# Designing a minibinder for the CID domain of Arabidopsis ENHANCER OF AG-4 protein 2

The binder covered a largely helical surface on the CID domain of ENHANCER OF AG-4 protein 2 from Arabidopsis thaliana. This surface combined a hydrophobic patch with many lysines and arginines and a few acidic side chains. All structures and binding effects described here were computed, and none of the binders was made or tested.

Target sequence: EAAISRDAFEGMLETLSRTRESIGRATRLAIDCAKYGLASEVVELLIRKLESESHFHRKVDLFFLVDSITQHSHSQKGIAGASYVPTVQAALPRLLGAAAPPGTGASDNRRKCLKVLKLWLERKVFPESLLRRYIDDIRASG

Starting binder, 63 residues: QFFEALEELKKDPKLFKKLYKALQSGDFSILSEEDKKKLREKGIDLTEALRFFPDEEFDIENF

Predicted complex (target, then binder):
């Protein structure tokens, strides 16, 4: 069942789209994986998918999925087996480095990722000093 | 549905313009706690707005 949930999530990433339905399904699959203790594996898969993705718009779709998983986990405070927040926090350098790279081709990526970080700051998803540092780093790299 | 909620929000142009400015700038402090409450009551989730709000197709000048 753990392998089935992981395989289903991986397959969903291949067809992920920027819709409520697609992001919602992938988020529910990620939460199921966390129930089997696979949160770190899911985040590593997201990192590798982001790093290997050649299309900038797909990188944004994947980062919006990271956001969906993170905010769902944050809103479910007290659910120990389903928390992605600490795992995503540790992975943010790799996630953001892949989703919002420097260069003229990724300016839309950086802008969208900055908006997500600022919403996380507003909602206190991660420590303020951490988020402000990543925000500053992305702004400097553009 | 998000887009239906957005159409209803256009009936409050002051709040709609504040939402638009927050989404375009990424400065969510533009929205007061009362503004955020009104948006929730109207079914507008900021996370979904951020993902699905058209960046270039929206013309604030029509409000």
């Amino acid at each position: 069942e753990a392998a089935i949930s992981r395989d289903a999530f991986e397959g969903m990433l291949e067809t992920l789209s920027r819709t409520r339905e697609s992001i919602g399904r992938a988020t529910r699959l990620a939460i199921d994986c966390a129930k089997y203790g696979l949160a770190s594996e899911v985040v590593e898969l997201l990192i590798r998918k982001l790093e290997s993705e050649s299309h900038f718009h797909r990188k944004v779709d994947l980062f919006f999925l990271v956001d969906s998983i993170t905010q769902h986990s944050h809103s479910q405070k007290g659910i120990a087996g389903a928390s992605y927040v600490p795992t995503v926090q540790a992975a943010l350098p790799r996630l953001l480095g892949a989703a919002a790279p420097p260069g003229t081709g990724a300016s839309d990526n950086r802008r969208k990722c900055l908006k997500v970080l600022k919403l996380w700051l507003e909602r206190k998803v991660f420590p303020e000093s951490l988020l402000r540092r990543y925000i500053d780093d992305i702004r400097a790299s553009g | 549905q998000f887009f239906e909620a957005l159409e209803e929000l256009k009936k409050d142009p002051k709040l709609f313009k504040k939402l638009y400015k927050a989404l375009q700038s990424g400065d969510f402090s533009i929205l007061s706690e009362e503004d955020k409450k009104k948006l929730r009551e109207k079914g507008i989730d900021l996370t979904e707005a951020l993902r699905f709000f058209p960046d270039e197709e929206f013309d604030i000048e029509n409000f």

The binder's fourth helix supplied much of the starting interface. Its Leu46 and Leu50 lay on the hydrophobic patch around target Phe64, Val116 and Leu119. Binder Arg51 formed a salt bridge with target Asp67, and binder Phe52 rested on the target loop at Arg18 and Thr19. Each candidate was made from the best design so far, called the parent, and replacements always refer to binder residues.

1. Relative to the parent, Phe3→Trp + Gln24→Asn + Phe28→Tyr was predicted to favor complex formation slightly. Asn24, in the second helix, hydrogen-bonded to target Lys115, which glutamine had only grazed, while binder Leu23 lost its backbone bond to that lysine. The loop residue Tyr28 kept the packing on target Leu119 and Glu122 but lost Lys118, and position 3 made no lasting contact before or after. The small gain could not be assigned to one replacement, and all three were carried forward.

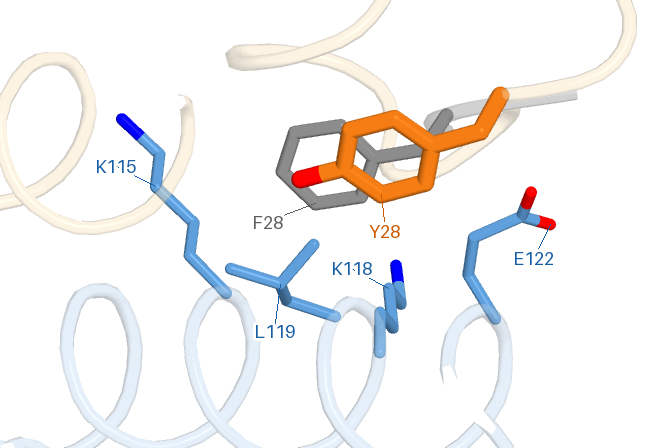
Phe28→Tyr beside target Lys115, Lys118, Leu119 and Glu122, with the old side chain gray, the new one orange and target residues blue. Here and below, any dashes link polar atoms that lie close in one sampled model; the text goes by what most predictions agree on, which may be fewer bonds.

2. Ala5→Thr + Arg51→Tyr + Ile60→Phe had essentially no effect on predicted binding. Positions 5 and 60 had no stable contact with the target. Tyr51 gave up arginine's salt bridge but hydrogen-bonded to target Asp67 and the backbone of Phe64 and Ser68, which may have compensated. The parent was kept.

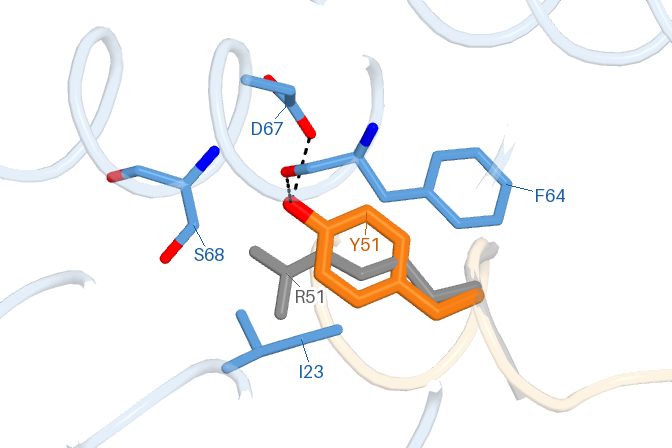
Arg51→Tyr with target Ile23, Phe64, Asp67 and Ser68.

3. With Phe2→Tyr + Tyr28→Phe + Thr47→Gln, predicted affinity was maintained. Gln47 hydrogen-bonded to target Gln71 and Arg123 as threonine had, so one polar side chain apparently stood in for another. Phe28 regained target Lys118, while position 2 lost a faint contact with target Arg20. Nothing was carried forward.

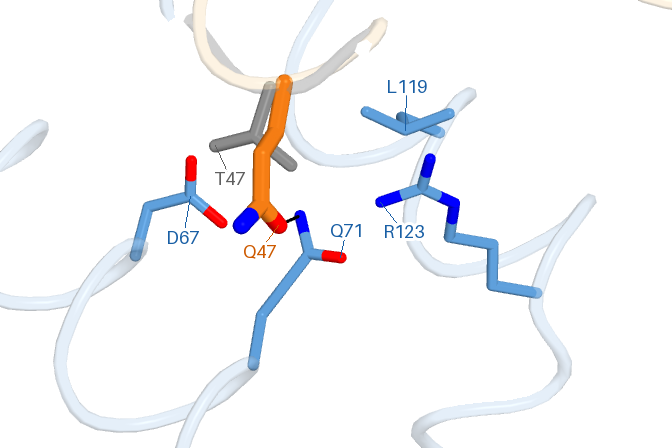
Thr47→Gln with target Asp67, Gln71, Leu119 and Arg123.

4. Judged against the parent, Arg51→Tyr alone conferred no appreciable change in modelled binding. The ring lay against target Ile23 and Phe64, as arginine had, and hydrogen bonds again replaced the salt bridge to Asp67. A positive charge at position 51 therefore seemed dispensable in this parent, which stayed in place.

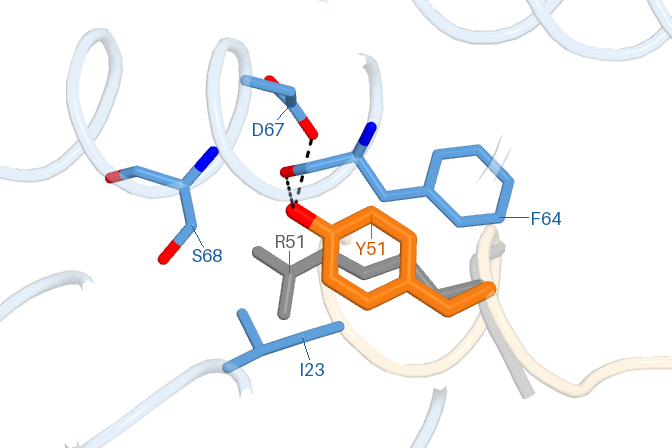
Arg51→Tyr among target Ile23, Phe64, Asp67 and Ser68.

5. Compared with the parent, Gly26→Ala + Leu46→Trp + Leu50→Phe appeared to favor complex formation in the predictions. Ala26 packed against target Lys118, which glycine had scarcely reached. Trp46 kept leucine's contact with target Leu119 and extended to Arg123, while Phe50 held the hydrophobic patch but lost target Lys115. Lysine and arginine have long nonpolar stems, and covering them may have helped, although no replacement was tested alone. This became the parent.

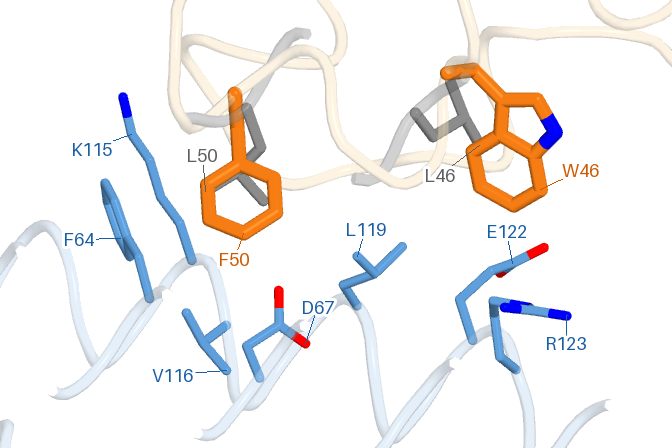
Leu50→Phe and Leu46→Trp with target residues including Phe64, Val116, Leu119 and Arg123.

6. Leu23→Asp + Ser29→Lys + Phe52→Asp greatly weakened predicted binding and was discarded. The binder could not be placed reliably, so only the old contacts offered clues. Leu23 and Ser29 had made little or no contact, whereas Phe52 had covered target Arg18, Thr19, Arg20 and Ile23. Exchanging that broad ring for a small carboxylate was the likeliest cause, despite the nearby positive charges.

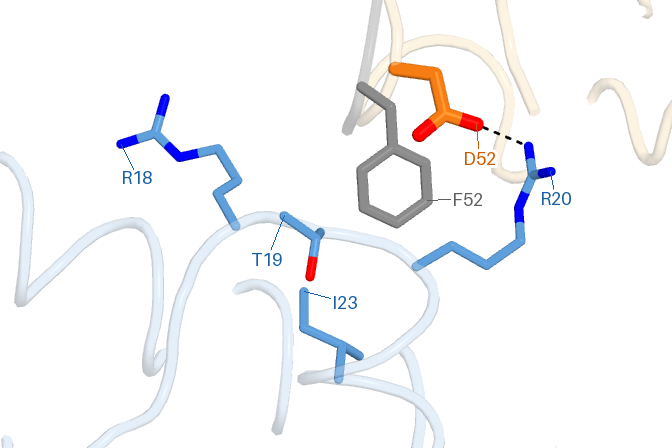
Phe52→Asp with target Arg18, Thr19, Arg20 and Ile23.

7. With Phe50→Tyr + Arg51→Met + Phe52→Gly, predicted affinity fell sharply, and no dependable bound arrangement emerged. The replacements added a hydroxyl at the hydrophobic patch, removed the charge paired with target Asp67, and exchanged a ring for glycine, which tends to destabilize helices. Any of these could have contributed. The parent was retained.

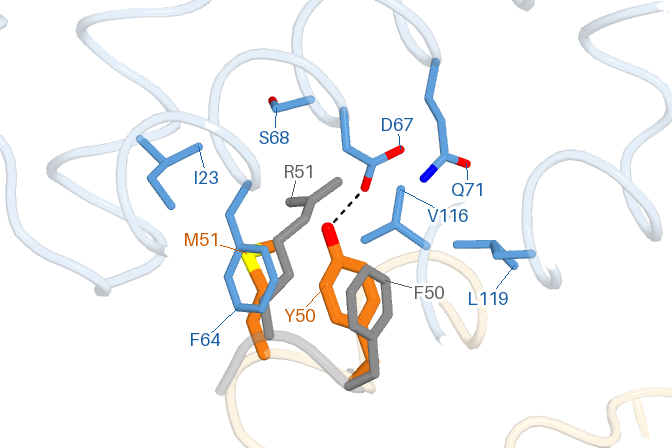
Phe50→Tyr and Arg51→Met with target residues including Phe64, Asp67, Val116 and Leu119.

8. Judged against the parent, Tyr28→Phe + Thr47→Ala + Phe50→Leu conferred improved predicted binding. Phe28 recovered target Lys118, and Leu50 traded target Phe64 for Lys115. Ala47 sat against target Leu119, whereas threonine had contacted Gln71 and Arg123. Elsewhere, target Arg18 gained backbone hydrogen bonds from binder Arg51 and Phe53 and a salt bridge from binder Asp55. The smaller side chains may have let the helix settle more favorably. All three replacements were carried forward.

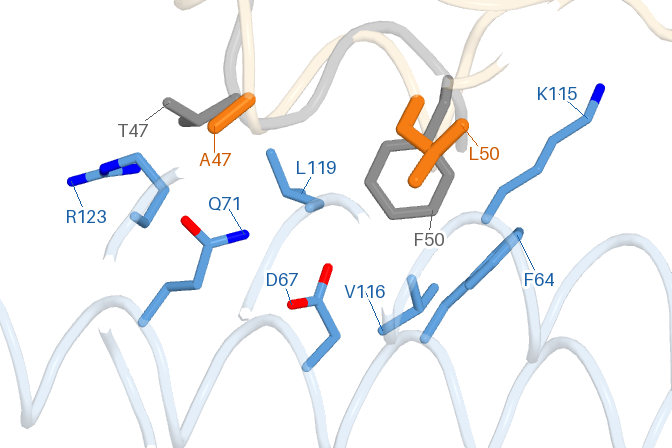
Phe50→Leu and Thr47→Ala with target residues including Phe64, Gln71, Lys115 and Leu119.

9. Relative to the parent, Phe28→Tyr was predicted to favor complex formation. The ring kept its contacts with target Lys118, Leu119 and Glu122, and the residue now also hydrogen-bonded to the backbone of target Lys115. Here the gain belonged to a single replacement, plausibly through that bond, even though binder Ala47 and Leu50 lost contact with Leu119. Tyr28 had lacked the bond in candidate 1, suggesting that the hydroxyl's value depended on its surroundings. This became the parent.

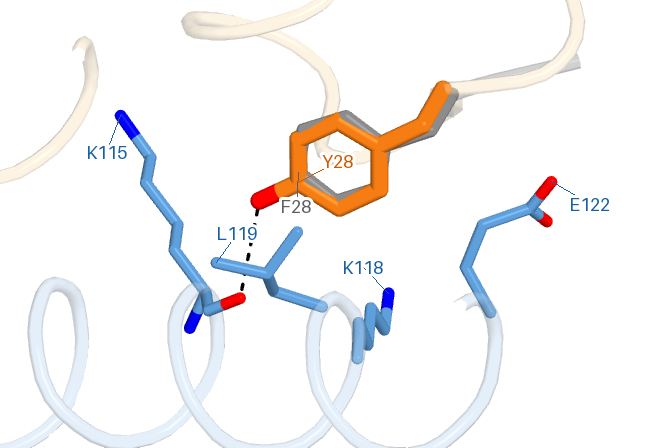
Phe28→Tyr with target Lys115, Lys118, Leu119 and Glu122.

10. Phe2→Gln + Ala26→Trp + Arg51→Gln severely weakened modelled binding, leaving no trustworthy placement. In the parent, Phe2 had rested on target Arg20, Ala26 against target Lys115 and Lys118, and Arg51 had paired with target Asp67. Lost packing, crowding by tryptophan and the missing charge were all possible causes. The parent was kept.

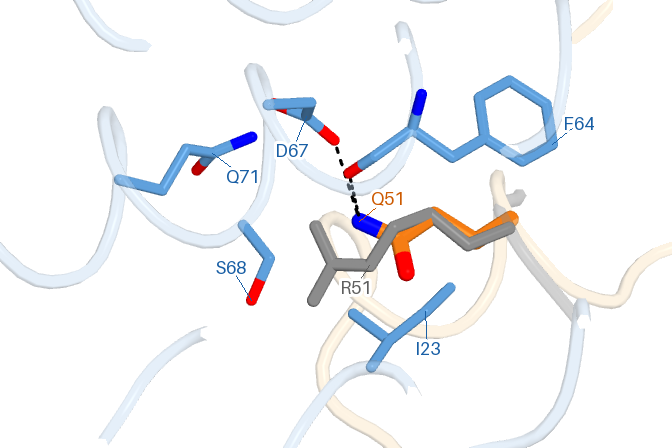
Arg51→Gln with target Ile23, Phe64, Asp67, Ser68 and Gln71.

11. With Gln1→Ser + Arg51→Glu + Phe53→Gln, computed affinity worsened greatly, and the bound position was again uncertain. Gln1 had only brushed the target, and Phe53 had bonded to target Arg18 through its backbone. Glu51 would have put a negative charge beside target Asp67, making repulsion a reasonable but unproven explanation. The candidate was dropped.

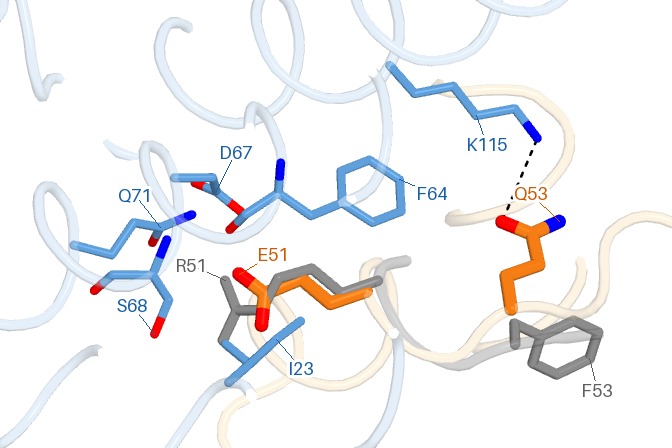
Arg51→Glu and Phe53→Gln with target residues including Phe64, Asp67, Ser68 and Lys115.

12. Against the parent, Phe2→Lys + Arg51→Tyr + Asp55→Glu conferred much diminished predicted binding and was set aside. Lys2 lost the packing on target Arg20. Tyr51 made its familiar hydrogen bonds, while Glu55 paired with target Arg111 and Lys115 in place of Arg18 and Lys112. Target Arg18 also lost its backbone bonds from binder positions 51 and 53. Since Tyr51 had been tolerated earlier, the damage may have come from the other replacements or from disturbing this newer Arg18 network.

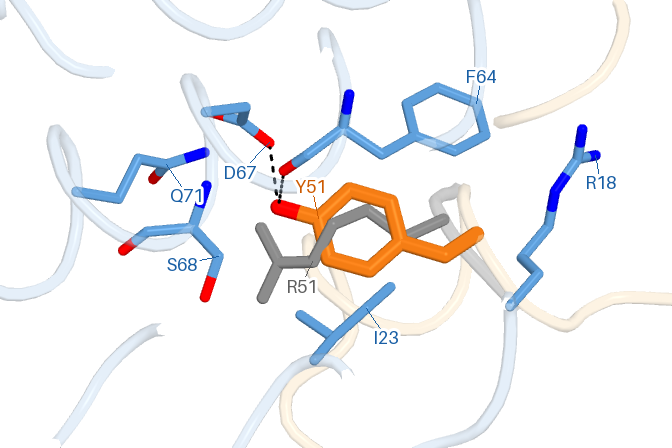
Arg51→Tyr with target residues including Arg18, Phe64, Asp67 and Ser68.

13. Relative to the parent, Gln1→Arg + Trp46→Asp + Phe52→Tyr seemed to leave predicted complex formation unaffected. Tyr52 preserved all of phenylalanine's packing, and position 1 remained marginal. Asp46 exchanged packing on target Leu119 and Arg123 for a salt bridge with Arg123, suggesting that either kind of interaction could serve there. The parent stayed.

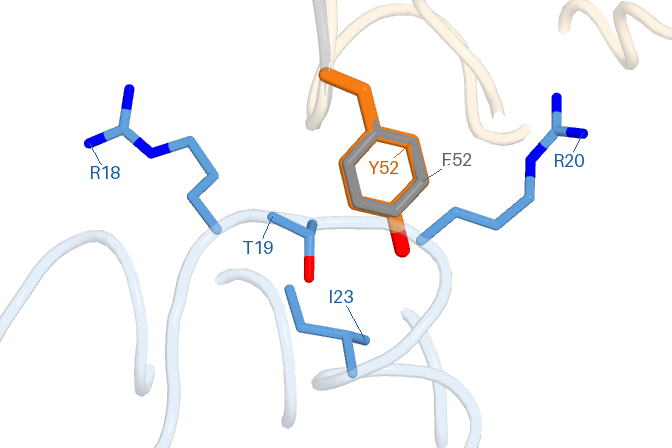
Phe52→Tyr with target Arg18, Thr19, Arg20 and Ile23.

14. Gly43→Gln + Ala47→Met + Phe52→Glu strongly weakened predicted binding. The binder shifted, and Gln43 lost glycine's backbone bond to target Arg20. Met47 lay against target Asp67, Ser68 and Gln71 without alanine's backbone bond to Gln71, while Glu52 only skimmed target Arg18 and Arg20. As in candidate 6, an acid seemed a poor substitute for the ring, although the bulkier residues at 43 and 47 may also have hurt. None was retained.

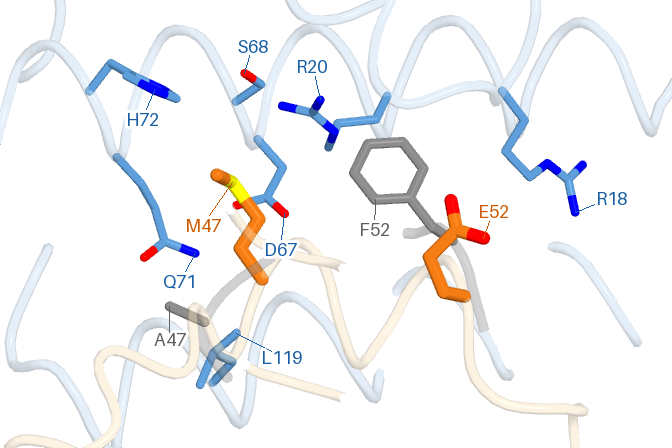
Ala47→Met and Phe52→Glu with target residues including Arg18, Arg20, Asp67 and Gln71.

15. With Phe2→Glu + Arg51→Tyr + Asp55→Glu, predicted affinity dropped steeply. Glu2 traded packing on target Arg20 for a bond to its backbone and contact with Thr19. Tyr51 again hydrogen-bonded to target Asp67 but lost the backbone bond to Arg18. Glu55 kept target Lys112, lost Arg18 and approached the like-charged target Asp108. As in candidate 12, a loosened hold on Arg18 may have contributed. The parent was kept.

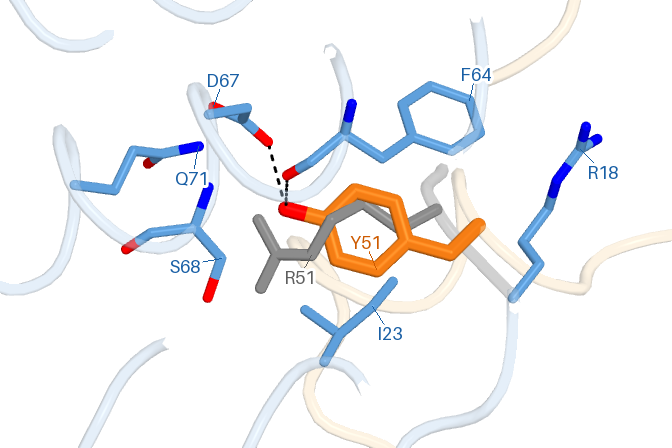
Arg51→Tyr beside target Arg18, Ile23, Phe64, Asp67, Ser68 and Gln71.

The best design overall was candidate 9, which was predicted to bind far better than the starting binder and had a confidently modelled interface. It carried Phe3→Trp + Gln24→Asn + Gly26→Ala + Phe28→Tyr + Leu46→Trp + Thr47→Ala.

Final binder: QFWEALEELKKDPKLFKKLYKALNSADYSILSEEDKKKLREKGIDWAEALRFFPDEEFDIENF

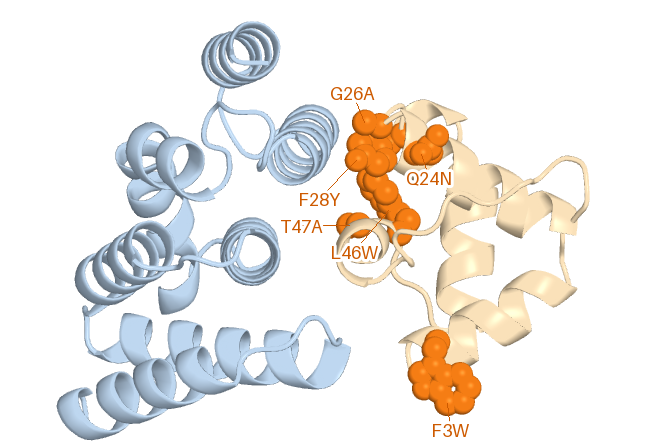
The final complex, with the target pale blue, the binder pale orange and side chains that differ from the start as orange spheres.

The predictions favored an interface carried by the binder's fourth helix and supported by loops. In the helix, they favored an aromatic ring at 52 against target Arg18, Thr19, Arg20 and Ile23, and arginine at 51 facing target Asp67, with tyrosine matching it only in an earlier parent. Alanine at 47 and leucine at 50 did well in combination, and position 46 engaged target Arg123 through either tryptophan or aspartate.

In the loops, the best-supported choice was tyrosine at binder position 28, reaching the backbone of target Lys115. Binder Phe2, Ala26, Gly43 and Asp55 also contacted the target's basic residues, though their contributions were never isolated. The predictions disfavored combinations that removed the ring at 52, put methionine, glutamine or glutamate at 51, or joined Tyr51 and Glu55 with a charged residue at 2. Even on this positively charged surface, adding acidic side chains was no dependable substitute for close packing.